Biochemist: The target is toxin YoeB: MARRRKLNWQFEAQQDRKEIFQYWNKKNKSKEYSKRLNQLFRRKTEALKDFPYNGHTTNLENVRVLVIEKYLIVYEIFEQEVLISRIWDGRRNPEILKLK

The starting antibody Fv, with each chain numbered sequentially, is: VH: EVQLLESGGGLVQPGGSLRLSCAASGFTFSQIYMSWVRQAPGKGLEWVSSISAFLGYTYYADSVKGRFTISRDNSKNTLYLQMNSLRAEDTAVYYCARTTRGGDQTAFGLEVWGQGTTVTVSS VL: QAVLTQPASLSASPGASASLTCTLRSGFNVGDYYIYWYQQKPGSPPQYLLRYNSDSDKQQGSGVPSRFSGSKDASANAGILLISGLQSEDEADYYCMIRHGRRHVFGGGTKLTVL

Predicted starting complex, target first:
């Protein structure tokens, strides 16, 4: 059995998350949704430490995607860590994220 | 067949620069983590740098961080290593390597190696 | 302090077995890592031999004879490369490697002499 992986966030993913929260705070004139979304992001990404392969596959062998609300959490699976690499708006469809 | 071919090595003075290239064929280059590993004369293997397939994230050994830049051109199936501010201790054979293409496991070994290109940093 | 320690040299007779060790520094648990093994002959690039995590999670490199095998010794905190039925062409330098985070870390290598 592989040991539980560490969860880490790329700088770009941290920036993506910050921009998402700033957008909703400004749009809603309230932090209520961004707080709920942050809790959901944390809970779902924390689960990847135990279940790294639960996300949708991509054309890259070690890259998977969690769908959370309208967002795509793109993450990389390494031997000892899961790395949250980007958070993209689900209305985008980058070629490398095609699900087959 | 998978092939990796390094070029660009040579003799350079301390403080100088070189750019190494690694031409790749026989696999889908854009989908593979690529690495540079060096070996000083009579010494062991030392990892230098890696570049991811996803969005080209880069990683460096502490000994080269800030001086070396790894990059890739997926349209040319080519990996690069720009080496600046070269020092005598950078003298080595530089190998290009690709990761193991695994099945259900995400093991990231270095399965295929090029022949190497020699960099000599000397006054 | 090196992360991976390998003995500098090892000698064994043709037909015998050689056991090459790769010991992880205190603070690293061998059970947490795939151990990768490479062979290098003079004037040539390294060649991938195999990786070992467990008996159910291992891989032999393409064209690598089955007399090469990997294991772990948890009490010694070490990866092991076993070469059985030693042949003269097995004389080479052998490196272990782990991936720690996003870094590849090599051992110092063992020169195997077959006499």
């Amino acid at each position: 059995m592989a040991r539980r992986r560490k969860l880490n966030w790329q700088f770009e993913a941290q920036q993506d998350r910050k921009e998402i929260f700033q957008y909703w705070n400004k749009k809603n004139k309230s932090k209520e949704y961004s707080k709920r979304l942050n809790q959901l992001f944390r809970r779902k990404t924390e689960a990847l430490k135990d279940f790294p392969y639960n996300g949708h596959t991509t054309n890259l062998e070690n890259v998977r995607v969690l769908v959370i609300e309208k967002y795509l959490i793109v993450y990389e699976i390494f031997e000892q860590e899961v790395l949250i690499s980007r958070i993209w708006d689900g209305r985008r469809n980058p070629e490398i994220l095609k699900l087959k | 067949e998978v092939q990796l071919l390094e070029s660009g090595g040579g003799l350079v003075q301390p403080g100088g620069s070189l750019r190494l290239s690694c031409a790749a064929s026989g696999f889908t280059f854009s989908q593979i983590y690529m690495s540079w590993v060096r070996q000083a004369p009579g010494k062991g293997l030392e990892w230098v740098s890696s570049i991811s397939a996803f969005l080209g994230y880069t990683y460096y050994a502490d000994s080269v961080k800030g001086r070396f830049t790894i990059s890739r051109d997926n349209s040319k199936n080519t990996l690069y290593l720009q080496m600046n501010s070269l020092r005598a201790e950078d003298t080595a054979v530089y190998y290009c390597a690709r990761t193991t293409r695994g099945g259900d496991q995400t093991a990231f070994g270095l399965e295929v190696w090029g022949q190497g290109t020699t960099v000599t940093v000397s006054s | 302090q090196a992360v991976l320690t390998q003995p500098a040299s090892l000698s064994a007779s043709p037909g015998a077995s050689a056991s090459l060790t790769c010991t992880l520094r205190s603070g690293f648990n061998v059970g947490d890592y795939y151990i990768y093994w490479y062979q290098q002959k003079p004037g040539s690039p390294p060649q991938y031999l195999l990786r070992y995590n467990s008996d159910s999670d291992k891989q032999q490199g393409s064209g690598v004879p089955s007399r090469f095998s990997g294991s772990k010794d948890a009490s010694a905190n070490a990866g092991i490369l076993l070469i059985s039925g030693l042949q003269s062409e097995d004389e080479a330098d052998y490196y272990c490697m782990i991936r720690h985070g996003r870094r590849h870390v090599f051992g110092g290598g063992t020169k195997l002499t077959v006499l």

Structural biologist: All the structures and binding effects here are computed, and would take experiments to confirm.

Biochemist: Heavy-chain H:A53 grazes the target's L60, and light-chain L:Y36 hydrogen-bonds to the target's E79. Would you label H:A53D with L:Y36W beneficial, detrimental or neutral?

Structural biologist: Detrimental, by prediction, and the variant cannot be placed reliably. Either a charge beside leucine or the loss of tyrosine's hydroxyl could be responsible. The starting design remains our baseline.

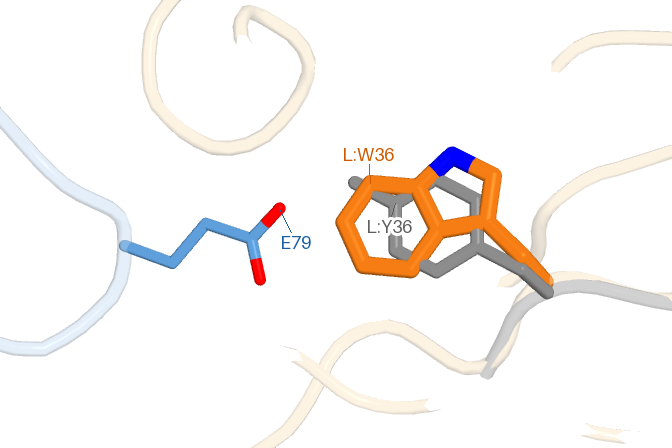
L:Y36W is laid onto the baseline pose near target E79, with the old side chain gray, the new one orange and target residues blue. These views use one predicted model apiece and draw its polar contacts as dashes; some don't hold up in repeat predictions, and the text doesn't count them.

Biochemist: H:Y59 hydrogen-bonds to target Q10. If H:Y59F were made, would binding suffer?

Structural biologist: Yes, predicted binding suffers. The pose is uncertain, but this replacement removes only the hydroxyl, suggesting that group helps here.

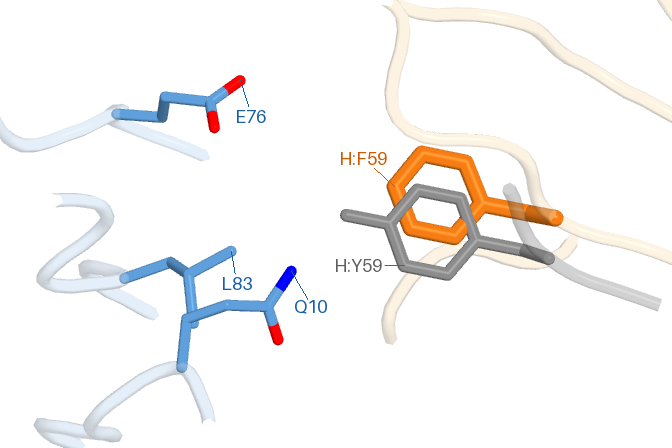
H:Y59F is shown with target Q10, E76 and L83.

Biochemist: H:I32 has no consistent contact with the target. Is H:I32Y likely to harm binding?

Structural biologist: Yes, it is predicted to be harmful. No dependable pose emerges, and the contacts offer no explanation.

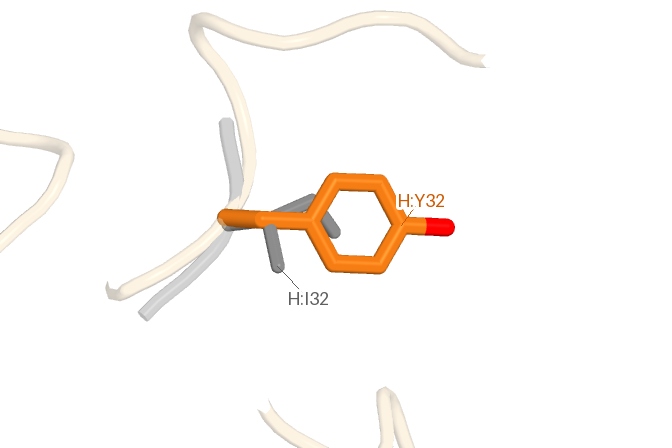
H:I32Y is shown with no target residue near enough to draw.

Biochemist: H:L55 rests against target R86 and W88, while H:T106 hydrogen-bonds to target Y53 and touches I77. How would you label H:L55V with H:T106Y?

Structural biologist: Detrimental in the calculations, with no trustworthy pose. Valine may be too short or tyrosine too bulky, but their effects cannot be separated.

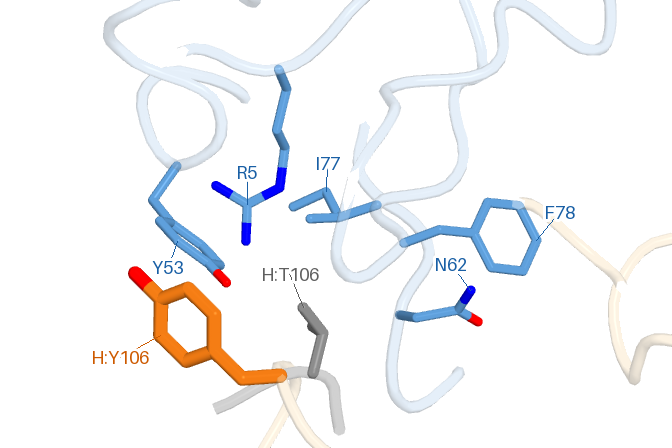
H:T106Y is shown with target Y53, N62 and I77.

Biochemist: H:Y57 lies against target Q10 and E12 and hydrogen-bonds to the S85 backbone. Would binding suffer with H:Y57R?

Structural biologist: No, predicted binding actually improves, making this the baseline. Arginine still touches Q10 and forms salt bridges with target E12 and E76. That charge match probably outweighs the losses nearby: H:Y59 gives up its Q10 bond, and H:F54 trades target R86 and W88 for L99.

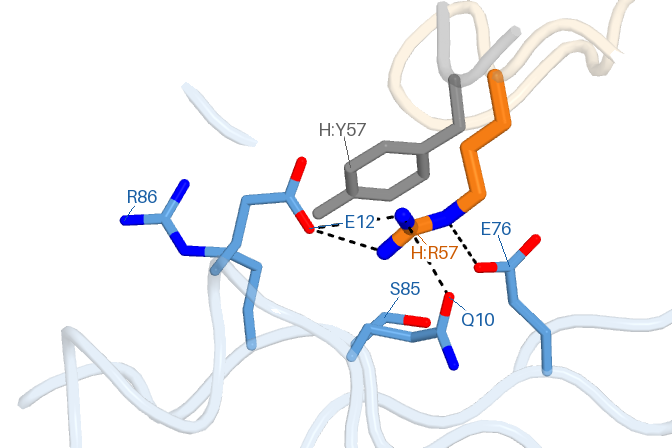
H:Y57R is shown with target Q10, E12, E76 and S85.

Biochemist: H:Q105 touches target E61 and hydrogen-bonds to R64. L:R102 contacts target F78 and L83 and pairs with E81. Is H:Q105K with L:R102N likely to hurt?

Structural biologist: No, the pair is predicted to help, and both carry forward. The lysine only brushes target Y53 and the asparagine scarcely reaches E81. H:R57 gains a hydrogen bond to target S85, but the contacts don't readily explain the improvement.

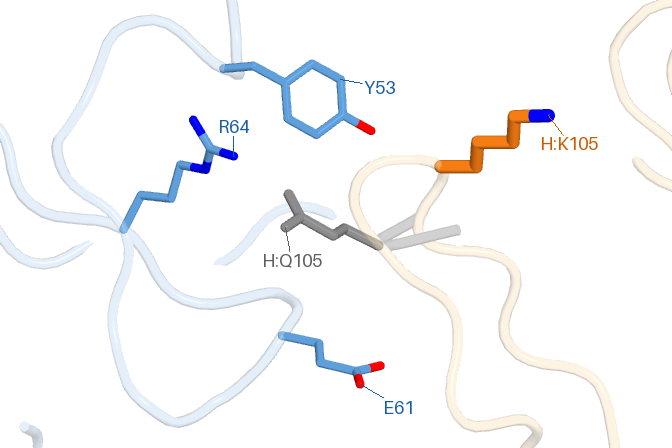
H:Q105K is shown with target Y53, E61 and R64.

Biochemist: L:R99 leans on target F78 and makes a backbone hydrogen bond to Q80. Is L:R99F beneficial, detrimental or neutral?

Structural biologist: Beneficial, as modelled, so it joins the baseline. Phenylalanine keeps those interactions and also contacts target E79. A rigid aromatic ring may suit the surface around F78 better than flexible, charged arginine.

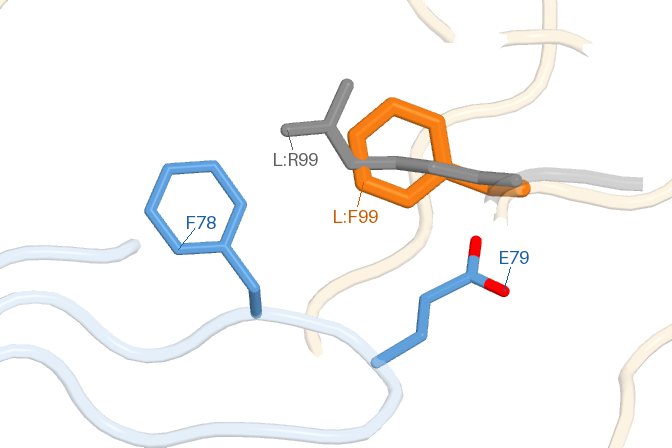
L:R99F is shown with target F78 and E79.

Biochemist: H:F54 nestles among target L60, V63, V74, E76, S85 and L99, while H:L55 now just skims S85 and R86. Would binding suffer with H:F54R and H:L55V?

Structural biologist: Yes, predicted binding suffers greatly. Arginine retains only target L60, and valine meets L99. Putting a charge into a largely hydrophobic patch is the likely cost, though valine may contribute.

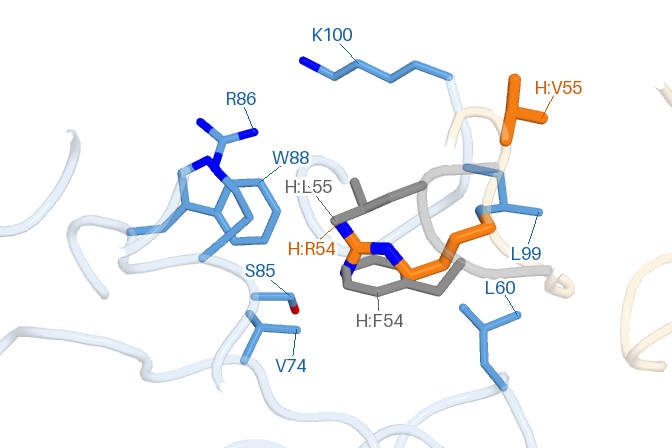
H:F54R and H:L55V are shown with target L60, V74, S85, R86 and L99.

Biochemist: H:A107 grazes target E79. H:F108 sits against target N62 and F78, with a backbone hydrogen bond to E79. Is H:A107S with H:F108S likely to be harmful?

Structural biologist: Yes, very harmful by prediction. H:S107 still grazes E79, H:S108 keeps only the backbone bond, and L:F99 loses its E79 contact. I suspect the missing ring, although this pair cannot isolate it.

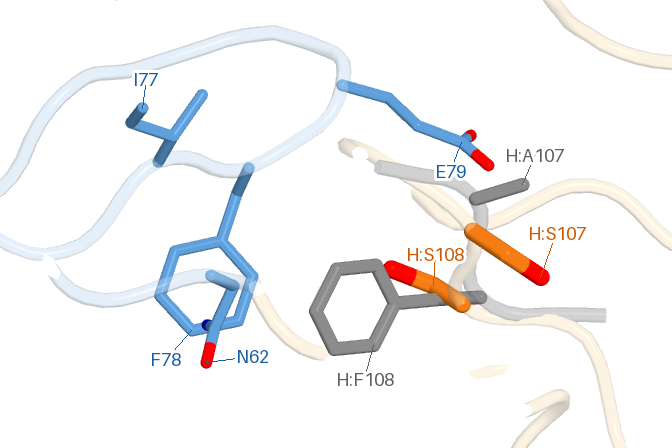
H:A107S and H:F108S are shown with target N62, F78 and E79.

Biochemist: Which label fits H:F108H, at that same site against target N62 and F78?

Structural biologist: Strongly detrimental, the predictions say. Histidine keeps F78 and the backbone bond but loses N62, while H:R101 no longer nestles against target E61 and L:F99 loses its Q80 bond. A smaller, more polar ring seems a poor substitute.

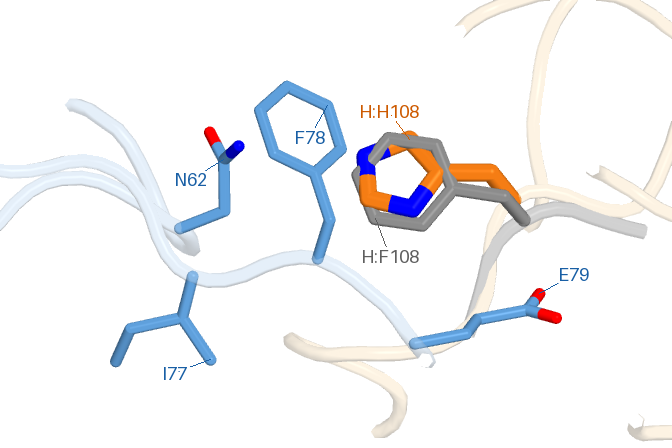
H:F108H is shown with target N62, F78 and E79.

Biochemist: H:L55 lies at the edge of target S85 and R86. If H:L55W were made, would binding suffer?

Structural biologist: Yes, computed binding falls sharply. Yet tryptophan reaches target R86 and W88, and H:T106 gains I77, so the contacts leave this unexplained.

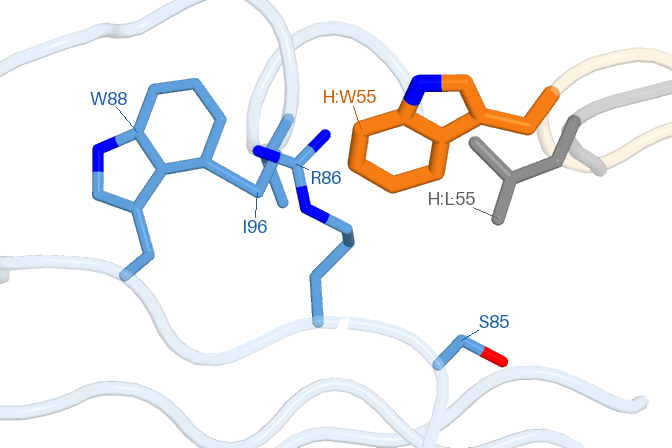
H:L55W is shown with target S85, R86, W88 and I96.

Biochemist: Is H:F108S alone, replacing the ring beside target N62 and F78, likely to do harm?

Structural biologist: Yes, the predicted harm is large. Serine touches target E79 and keeps the backbone bond but loses N62 and F78, and H:T106 drops a backbone bond to target Y53. This replacement suffices without H:A107S, probably because serine cannot cover the same surface.

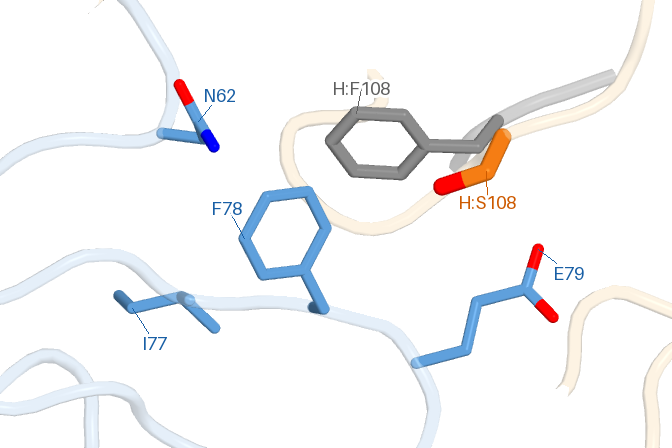
H:F108S is shown with target N62, I77, F78 and E79.

Biochemist: H:G102 brushes target E61, and L:N102 lightly meets target F78 and E81. What is your label for H:G102H with L:N102R?

Structural biologist: Beneficial, as computed, and both enter the baseline. Histidine still only brushes E61, whereas the restored arginine regains target F78, L83 and the E81 salt bridge. Those contacts could explain the gain, but neither replacement is assessed alone.

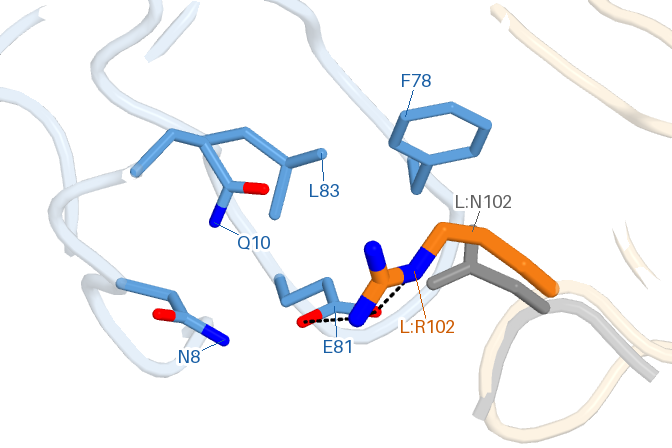
L:N102R is shown with target F78, E81 and L83.

Biochemist: L:Y33 rests on target Q80, and L:F99 on F78 and E79. Would binding suffer with L:Y33K and L:F99Y?

Structural biologist: Yes, it is expected to suffer. L:Y99 preserves the contacts there, but L:K33 only skims target M1 and Q80, and H:K105 comes near the similarly positive target R64. Lost packing or repulsion may matter, as may the added hydroxyl.

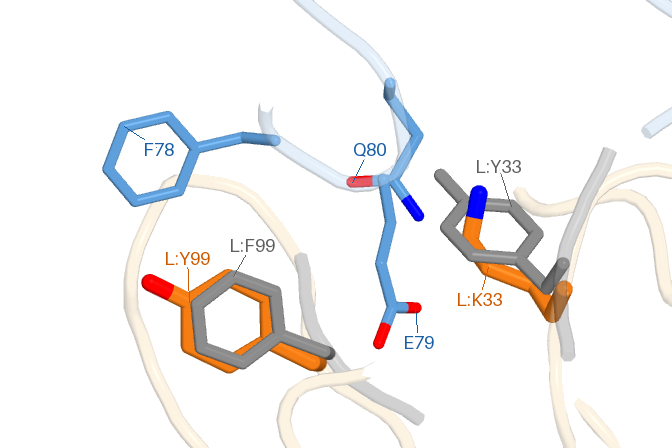
L:Y33K and L:F99Y are shown with target F78, E79 and Q80.

Biochemist: L:D32 forms a salt bridge with target R3, and H:F108 still covers N62 and F78. Is H:F108G with L:D32Y likely to hurt?

Structural biologist: Yes, severely, according to the predictions. Glycine hardly reaches target E79, although H:A107 now meets F78. Tyrosine touches R3 and makes a backbone bond to target Q80, but cannot pair charges. Losing the ring and losing the bridge may both count.

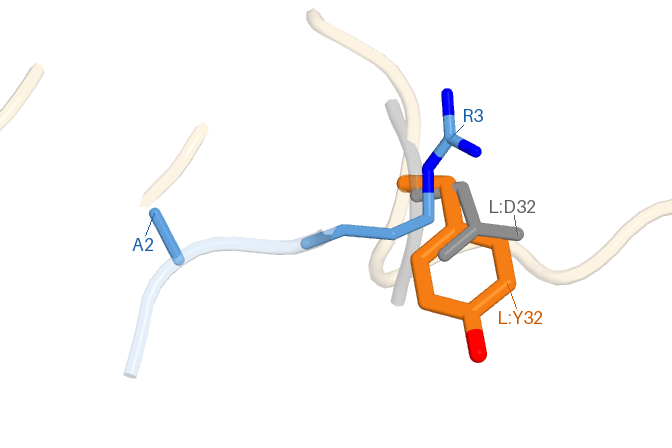
L:D32Y is shown with target A2 and R3.

Biochemist: H:T106 now contacts target N62 and I77, beside H:F108 on N62 and F78. Is H:T106Q with H:F108K beneficial, detrimental or neutral?

Structural biologist: Highly detrimental, as modelled. Glutamine hydrogen-bonds to target Y53, and lysine keeps F78 and the E79 backbone bond, but neither holds N62 or I77. This fits a need for phenylalanine, though glutamine may share the blame.

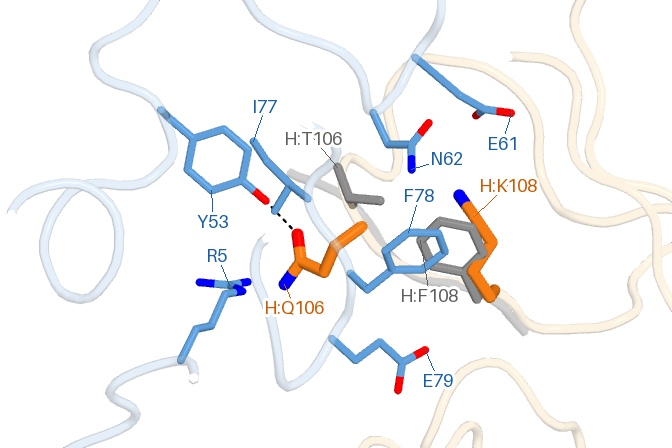
H:T106Q and H:F108K are shown with target Y53, N62, I77, F78 and E79.

Biochemist: H:R101 lies along target E61 and forms a salt bridge with it. If H:R101H were made, would binding suffer?

Structural biologist: No, predicted binding holds about steady, and the baseline keeps arginine. Histidine touches E61 without the bridge, suggesting that this charge pair adds little.

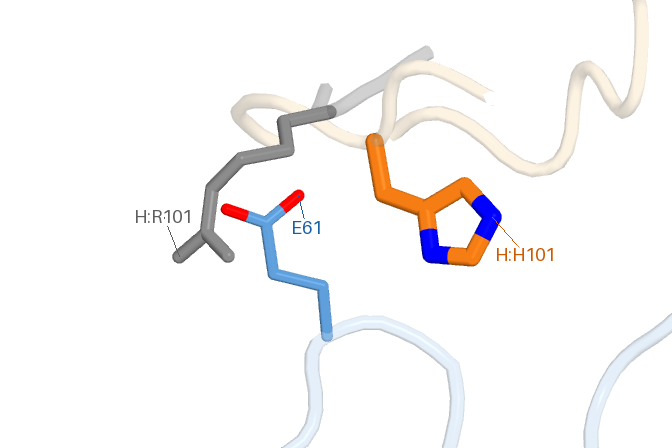
H:R101H is shown with target E61.

Biochemist: Which variant ranks best overall?

Structural biologist: The one carrying H:Y57R, H:G102H, H:Q105K and L:R99F, with L:R102 restored. It has a confidently modelled interface and is predicted to bind far better than the start.

Its sequence is: VH: EVQLLESGGGLVQPGGSLRLSCAASGFTFSQIYMSWVRQAPGKGLEWVSSISAFLGRTYYADSVKGRFTISRDNSKNTLYLQMNSLRAEDTAVYYCARTTRHGDKTAFGLEVWGQGTTVTVSS VL: QAVLTQPASLSASPGASASLTCTLRSGFNVGDYYIYWYQQKPGSPPQYLLRYNSDSDKQQGSGVPSRFSGSKDASANAGILLISGLQSEDEADYYCMIFHGRRHVFGGGTKLTVL

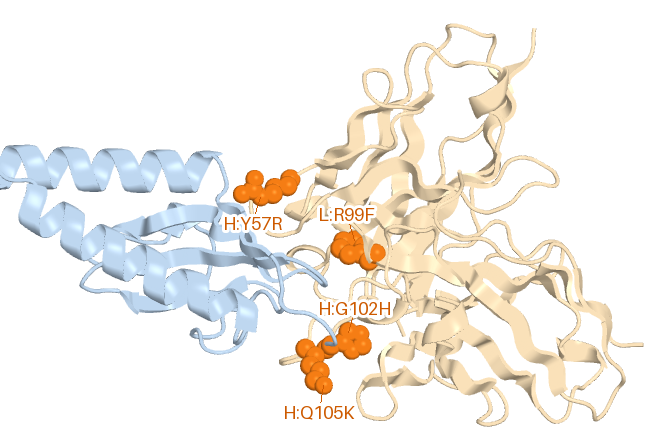
The final complex is shown with the target pale blue, the binder pale orange and side chains that differ from the start as orange spheres.

Biochemist: So what does this target want from a binder?

Structural biologist: The predictions favor phenylalanines: H:F54 in the hydrophobic patch around target L60, V63 and V74, and H:F108 and L:F99 around target F78. They also favor a positive H:R57 facing target E12 and E76. Evidence from paired replacements more tentatively supports L:R102 by target E81, an acidic L:D32 by R3, and the tyrosines L:Y33 and L:Y36 by Q80 and E79.

They argue against small, polar or charged replacements for H:F108, tryptophan in place of H:L55, and probably a charge in place of H:F54. On the starting design, they also disfavor enlarging H:I32 to tyrosine or removing the hydroxyl of H:Y59.